The target is a thioesterase domain-containing protein from Bacillales, with this sequence: MSLIEKYEAIPYWKLIGIKVGSLEENSARIQLKIHDDLLNGNNILHGGVVTTFLDAVMGINLKLNIGEANYATISLTTQFLKAVKQGETIYATAERVHTGRSIASMEGRIFNQNGDLIGVGLGSFKISQPK

The starting design is a 73-residue minibinder: SDADDPDSVIVYGRYTRDADGKINILKIGKFNRDKDVEVDEDEAIAKIKAAAARAPPSPPGRPEPAVVKVKKK

Structure prediction before any mutation:
């Protein structure tokens, strides 16, 4: 199973519809087409999905750089900058802000199909060695 | 390719802004994994520069991402 197939098979990724856009040695970019099950009561993309998408892009990018170590999200903040509607596609990137032995900080950015910045996040993750 | 616009492709770019505000393109590539789509580089460069011009100012030399839609070649 390819690394792309492994991530796209994660149950929550499948449920939301998250796909890997591109995968490089130490970075990945992800995308998501917005279907009606992802909308809030005002018919725009649910804020929880925006936050999920940031967690996903930060997580895959962190995992690519820590080998066999495990990670868990400690905190995640989200700035919601632009509404997204059904039928749009969003694209996310992530960068490492800092990686220590046990704590990593990541920044994520989300763009729509027109290149508008729709969200930004910072996340902190605990890194632990496999048993 | 974009399912909503089959004649276009989503391009990922990285750029810097120098002290004079000039935009320097560091990288251009396809955002998705559609290997059969060629990117019009001139259009991609122009659109990344336009997106950078609309972006909030960033420190000189800091690499920034951009995402733009361009026509397929």
């Amino acid at each position: 199973m390819s690394l792309i197939e492994k991530y796209e098979a994660i149950p929550y990724w499948k449920l939301i519809g998250i796909k890997v856009g591109s995968l490089e040695e130490n970075s990945a970019r992800i995308q998501l087409k917005i279907h009606d099950d992802l909308l809030n009561g005002n018919n725009i993309l649910h804020g929880g999905v925006v936050t999920t998408f940031l967690d996903a892009v930060m997580g895959i990018n962190l995992k690519l750089n820590i080998g066999e170590a495990n990670y868990a999200t400690i905190s995640l903040t989200t700035q919601f900058l632009k509404a997204v509607k059904q039928g749009e596609t969003i694209y996310a990137t992530a960068e490492r802000v800092h990686t220590g032995r046990s704590i990593a900080s990541m920044e994520g950015r989300i763009f729509n199909q027109n290149g508008d910045l729709i969200g930004v996040g910072l996340g902190s993750f605990k890194i632990s060695q496999p048993k | 390719s974009d399912a909503d616009d089959p004649d276009s492709v989503i391009v990922y770019g990285r750029y810097t802004r120098d002290a004079d505000g000039k935009i320097n393109i560091l990288k251009i590539g396809k955002f998705n994994r559609d290997k059969d789509v060629e990117v019009d580089e001139d259009e991609a460069i122009a659109k990344i520069k336009a997106a950078a011009a609309r972006a909030p100012p960033s420190p000189p030399g800091r690499p920034e991402p951009a995402v733009v839609k361009v026509k397929k070649k």

The site is mostly strand. On the target, Y91, T93 and F111 offer surface for nonpolar contact, among charged residues such as E24, R29, E95 and R109, while G21 and S22 offer backbone for hydrogen bonding. A loop carrying Q113, N114 and G115 adjoins them. Every structure here is predicted, and every verdict on binding is computed from those models, not measured.

At the start, the binder's first strand lays I10 against target Y91 and Y12 against target R29 and T93, and pairs R14 with target E95. Its second strand pairs K27 with target E24, and the following loop rests F31 on target R29 and Y91. Its third strand pairs E64 with target R109 and brings P65 and V67 onto target F111. Each candidate makes a single change to the parent, meaning the best design so far.

The first candidate is E64F, and predicted affinity is essentially unchanged. The third-strand glutamate gives up its salt bridge to target R109, and the phenylalanine lies against that same arginine. Aromatic rings are good partners for arginine, so one interaction may be standing in for the other. The starting design remains the parent.

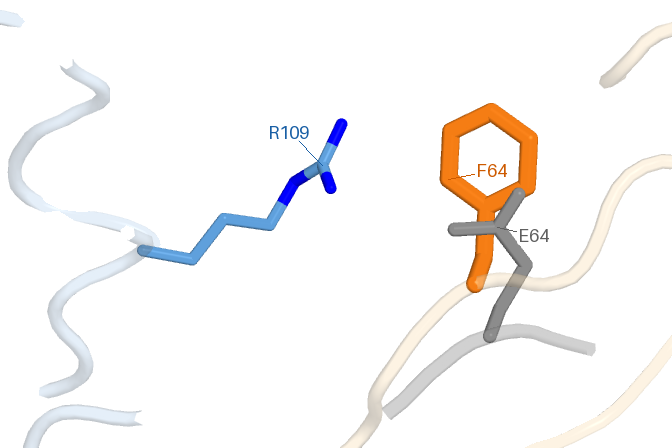
E64F beside target R109, with the old side chain in gray, the new one in orange and the target in blue. Throughout, dashed lines are the polar contacts of just the one model drawn; only those that persist from model to model count as bonds in the text.

With Y12R, the modelled interface deteriorates sharply. The first-strand tyrosine lies against target R29 and T93, whereas the arginine version cannot be placed on the target with any confidence, so there are no new contacts to interpret. Removing a ring and putting a positive charge beside target R29 is a plausible cause. The tyrosine stays.

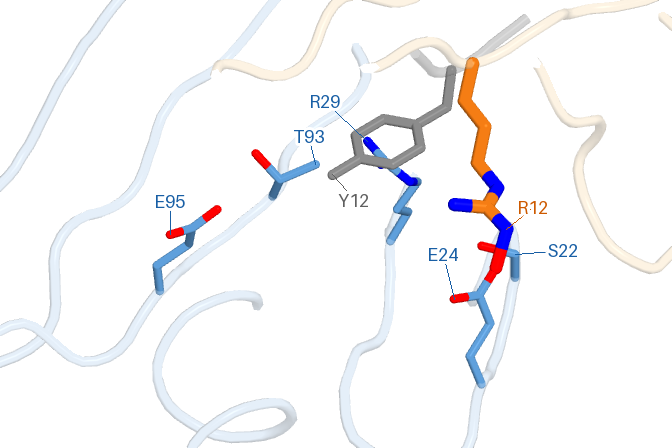
Y12R, shown with target S22, E24, R29, T93 and E95.

K27Y is expected neither to help nor to hurt. On the second strand, the lysine makes a salt bridge to target E24 but also sits near the positive charge of target R29. Tyrosine reaches E24 with a hydrogen bond instead. Giving up both an attraction and a repulsion may come out about even, and the change is not kept.

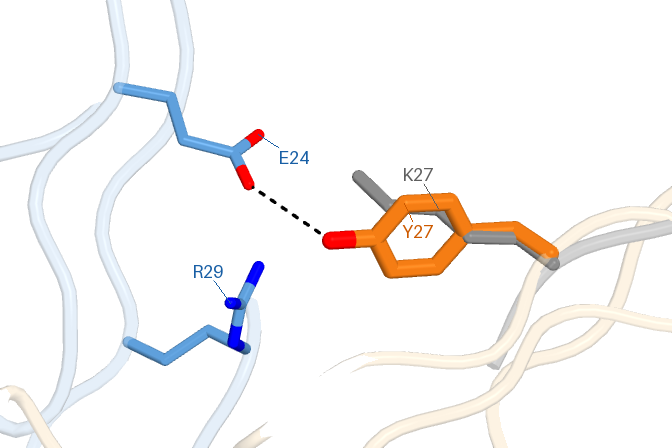
K27Y with target E24 and R29.

K30L is predicted to stabilize the complex, and this candidate becomes the parent. The second-strand lysine only grazes target S22 and R29. With leucine there, the backbone at this position hydrogen-bonds to R29, and elsewhere binder R54 gains a hydrogen bond to the backbone of target N114. The leucine side chain makes no evident contact itself, so the benefit may come from how the strand sits, or from removing a positive charge near target R29.

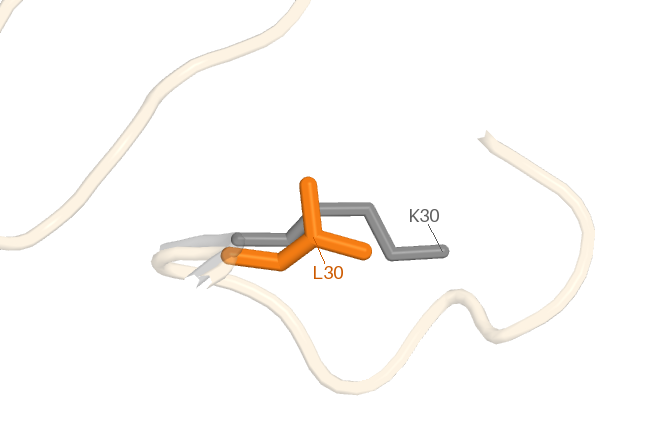
K30L, with no target residue close enough to be drawn.

R33V leaves the modelled interface about as good as before. In the current parent, this loop arginine makes a backbone-to-backbone hydrogen bond with target G21, touches S22 and hydrogen-bonds to the backbone of L23. Valine keeps the G21 and S22 contacts and loses the bond to L23, which suggests that bond is worth little. The parent keeps its arginine.

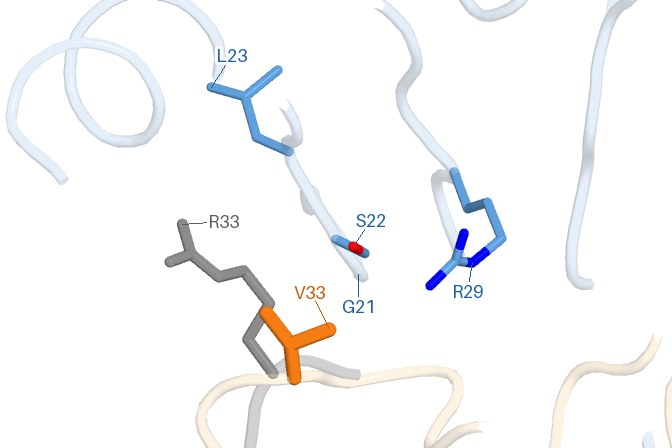
R33V near target G21, S22, L23 and R29.

Next comes I10M, and predicted affinity rises. Isoleucine on the first strand contacts target Y91; methionine holds that contact and also reaches target Q113. Its longer, unbranched side chain probably fits better between the ring and the neighbouring loop. Binder Y12 also gains a hydrogen bond to target E95, while binder D4 loses a salt bridge to target K33, so the effect may not be purely local. M10 is carried forward alongside L30.

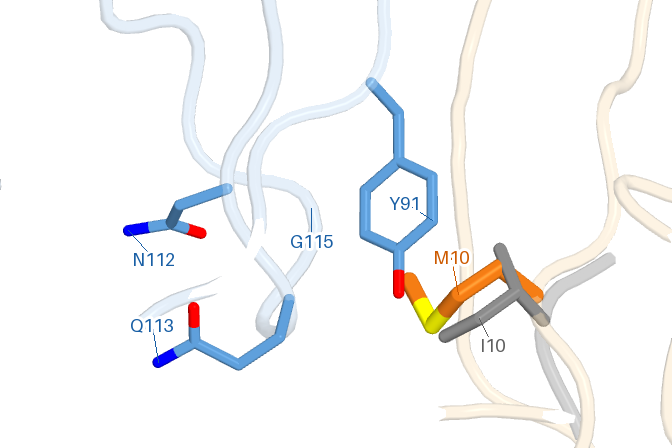
I10M among target Y91, N112, Q113 and G115.

R14W is expected to hurt, and is dropped. The first-strand arginine forms a salt bridge with target E95, and tryptophan merely leans against that glutamate. Nearby, binder Y12 loses its contacts with target T93 and E95. A large neutral ring seems a poor substitute for a counter-charge here, and its bulk may also disturb the tyrosine.

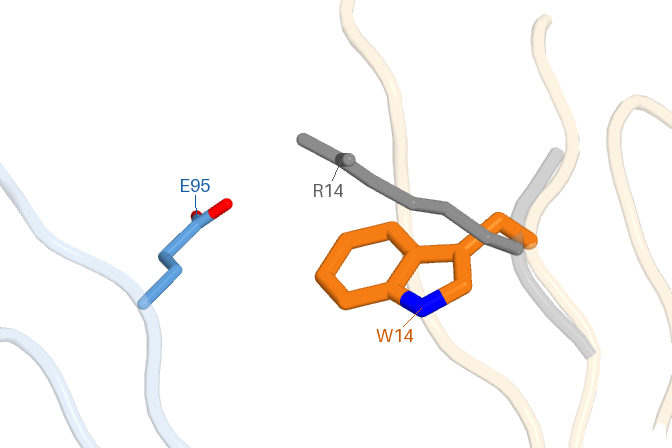
R14W beside target E95.

The modelled interface improves with K69P, which joins the parent. The third-strand lysine only brushes target Q113, whereas proline settles against target N114. Proline restricts the backbone and presents a compact nonpolar ring, either of which could suit this spot beside the target's loop. Binder D4 also regains its salt bridge to target K33 and adds a hydrogen bond to target T89, although the bond between binder Y12 and target E95 goes.

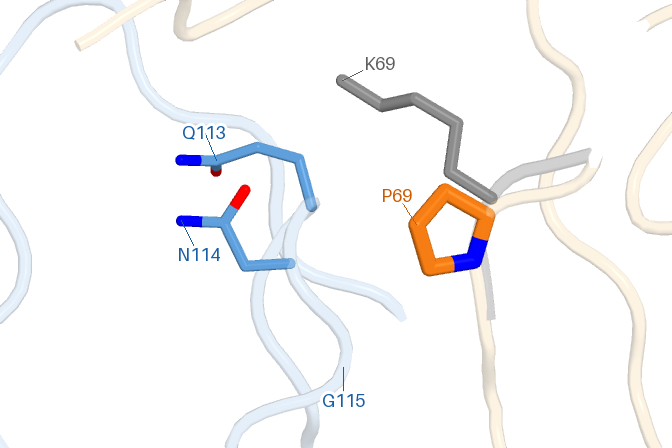
K69P with target Q113, N114 and G115.

With D2A, predicted affinity falls. The aspartate, in the binder's N-terminal loop, has no steady partner on the target in this parent, and alanine makes only glancing contact with target Q113. Binder D4 loses its hydrogen bond to target T89, hinting that the aspartate helps position the loop, but the contacts at position 2 itself do not explain the result. The aspartate is retained.

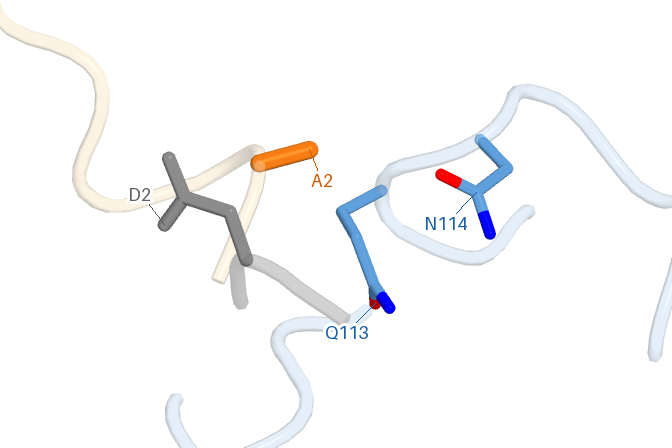
D2A with target Q113 and N114, the old binder laid onto the new pose.

N32G makes no appreciable difference to predicted affinity. The loop asparagine hydrogen-bonds to target G21, backbone to backbone, while glycine only skims G21 and S22. However, the backbone of binder R33 picks up a bond to G21, so the loop appears to compensate through the next residue. The parent is unchanged.

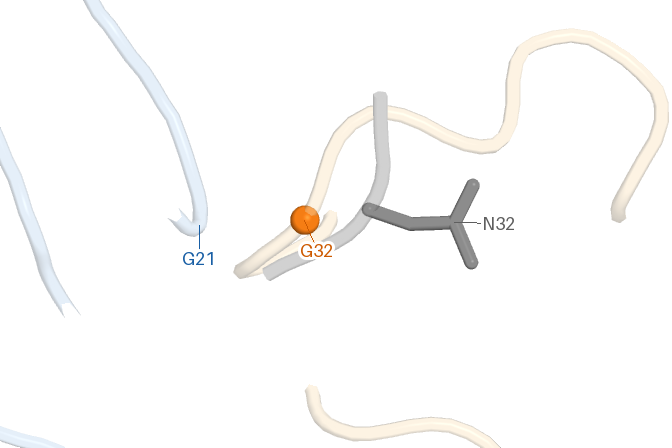
N32G beside target G21.

A3K is predicted neither to stabilize nor to destabilize the complex. In the N-terminal loop, alanine touches target E88, and lysine touches target G87 instead. One might expect a salt bridge from a lysine so near a glutamate, but none appears, and the exchange of one modest contact for another is not carried forward.

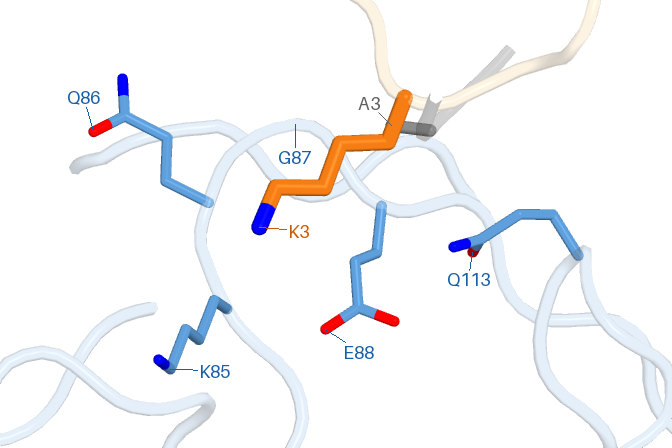
A3K among target K85, Q86, G87, E88 and Q113.

With R33G, predicted affinity holds roughly steady. In this parent the loop arginine contacts target I4 and forms a salt bridge with target E8; glycine scarcely reaches target S22 and R29. The binder shifts, its F31 gaining contacts with target G21, R29 and I30 while its K27 loses the salt bridge to target E24. Taken with the valine result, this suggests the arginine side chain is dispensable, though removing it gains nothing and it stays.

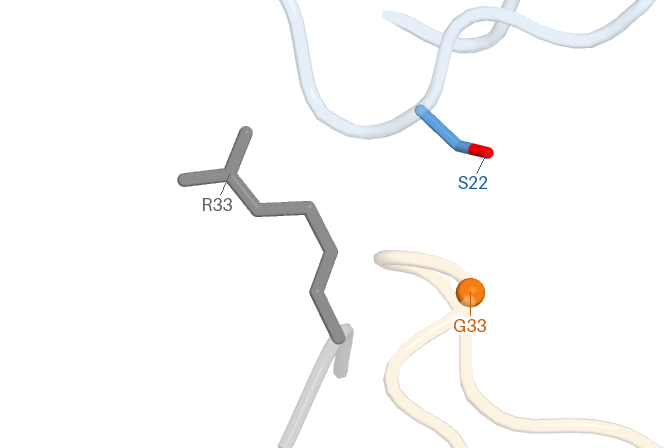
R33G with target S22, the old binder laid onto the new pose.

L30I is predicted to destabilize the complex. In this parent the leucine makes only faint contact with target G21 and S22, and isoleucine does the same with S22. Other parts of the binder actually gain contacts, so the interface offers no clear explanation. Branching next to the backbone might alter how the second strand leads into the loop, but that is conjecture. Leucine is kept.

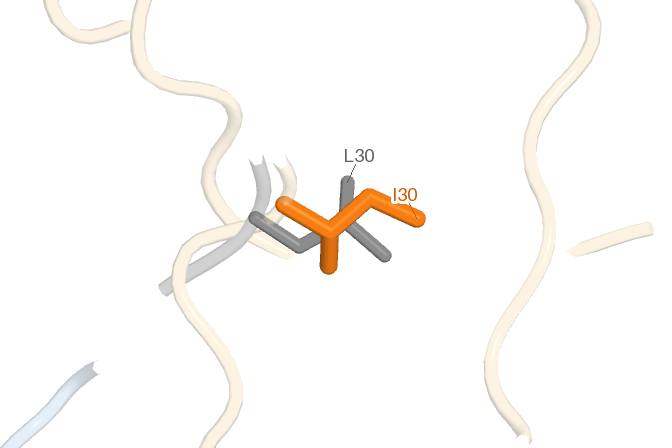
L30I, with no target residue near enough to show.

With N32S, the modelled interface is much the same. Serine makes the same backbone-to-backbone hydrogen bond with target G21 as the asparagine does. As with glycine, the identity of the side chain seems to matter little at this loop position, and the parent stands.

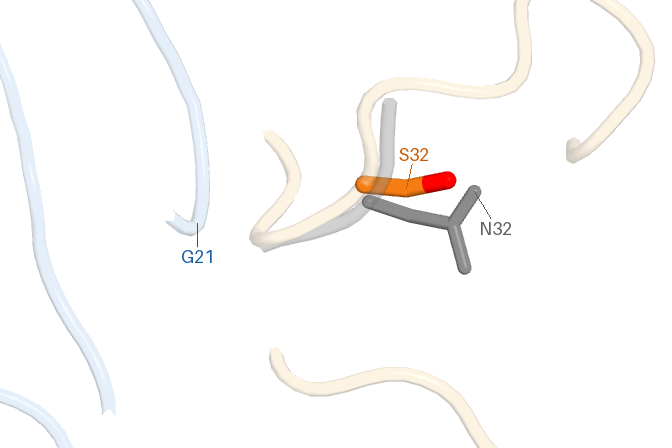
N32S beside target G21.

Y12R comes up again, now on the parent carrying M10, L30 and P69, and predicted affinity falls steeply. This time there is a pose to read. The new arginine still lies against target R29, putting like charges together, and the tyrosine's contact with target T93 is gone. Binder K27 also loses its salt bridge to target E24. This supports the idea that the position suits a neutral ring able to span R29 and T93, and the change is rejected.

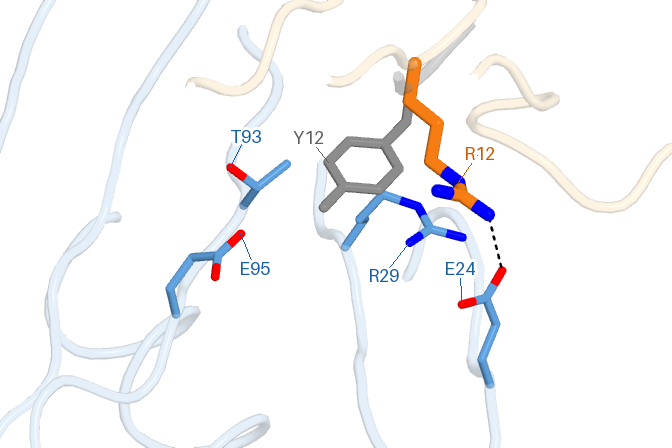
Y12R, shown with target E24, R29, T93 and E95.

F31E is expected to hurt badly. The loop phenylalanine rests on target R29 and Y91. Glutamate forms a salt bridge with R29 and touches target G21, but the Y91 contact disappears and the binder shifts. New charge pairs, including one between binder R54 and target D116, apparently cannot replace an aromatic ring fitted against arginine and tyrosine. The cost of stripping water from a carboxylate may add to the loss. Phenylalanine stays.

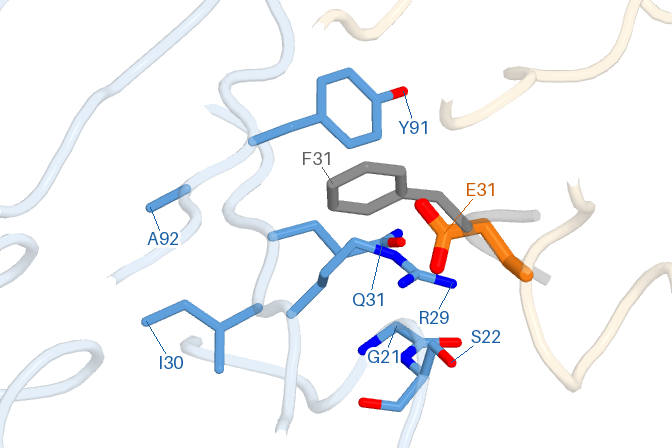
F31E among target G21, S22, R29, I30, Q31, Y91 and A92.

With G29A, the modelled interface improves, and the candidate becomes the parent. The second-strand glycine has no stable contact with the target, and alanine only just reaches target R29. The gains are next door: the backbones of binder L30 and F31 hydrogen-bond to target R29, and F31 also meets target G21, while binder R33 loses its salt bridge to target E8. Alanine is less flexible than glycine, so it may hold this stretch in a shape that presents its backbone to the target's arginine.

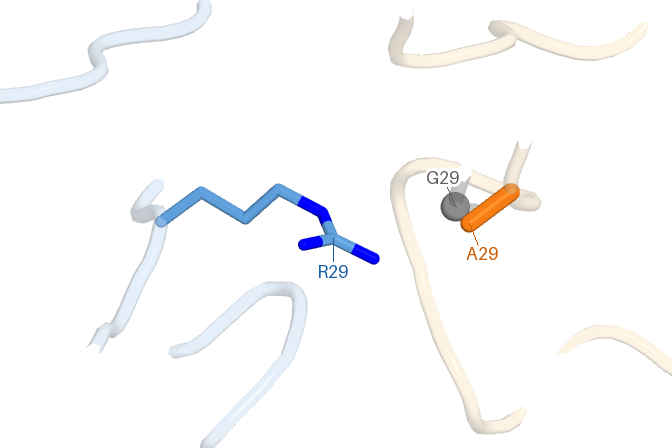
G29A beside target R29.

E64I is predicted to destabilize the complex severely, and is discarded. The glutamate forms a salt bridge with target R109, despite lying near the like charge of target E107. Isoleucine finds no lasting contact, the binder shifts, and its N-terminal loop trades contacts with target K33, G87 and E88 for ones with Q113. Phenylalanine is tolerated here in the starting design, so loss of charge alone is an unlikely explanation. What seems to matter is staying in contact with target R109, though the two changes are made on different parents.

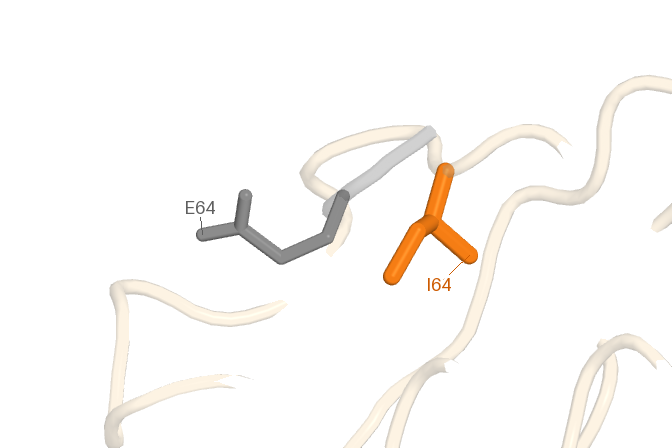
E64I, the old binder laid onto the new pose, with no target residue close enough to be drawn.

The best design overall is the G29A candidate, which combines I10M, G29A, K30L and K69P. Its modelled interface is confidently predicted and far better than that of the starting design. Its sequence is: SDADDPDSVMVYGRYTRDADGKINILKIALFNRDKDVEVDEDEAIAKIKAAAARAPPSPPGRPEPAVVPVKKK

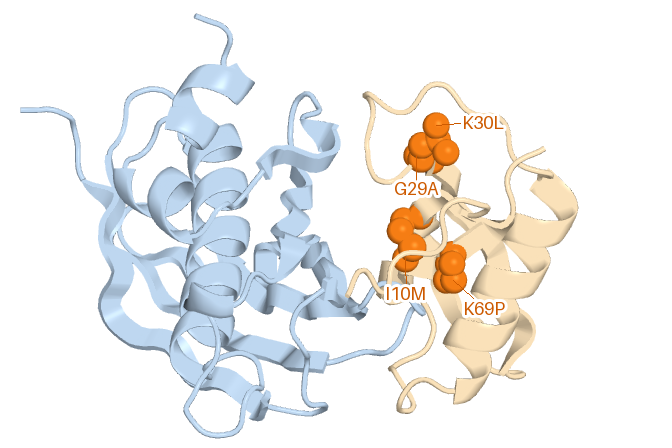
The whole final complex, with the target in pale blue, the binder in pale orange and the side chains that differ from the start as orange spheres.

The predictions favor a binder that covers target R29, Y91 and T93 with aromatic side chains, here Y12 and F31, and bridges target Y91 and Q113 with a flexible nonpolar one, here M10. They favor a positive charge at binder position 14 opposite target E95, and a residue at 64 that engages target R109, as glutamate and phenylalanine both do. Proline suits binder position 69, against target N114. Binder P65 and V67 cover target F111 in both the starting and final designs, though neither is tested by a change.

Along the binder's second strand, the models prefer alanine at 29 and leucine at 30, apparently for the backbone hydrogen bonds this stretch then makes with target R29. Binder positions 3, 27, 32 and 33 tolerate the substitutions tried. The changes to avoid most are arginine at 12, glutamate at 31 and isoleucine at 64, followed by tryptophan at 14, isoleucine at 30 and alanine at 2. In these predictions, even a new salt bridge does not repay the loss of the ring lying against target R29 and Y91.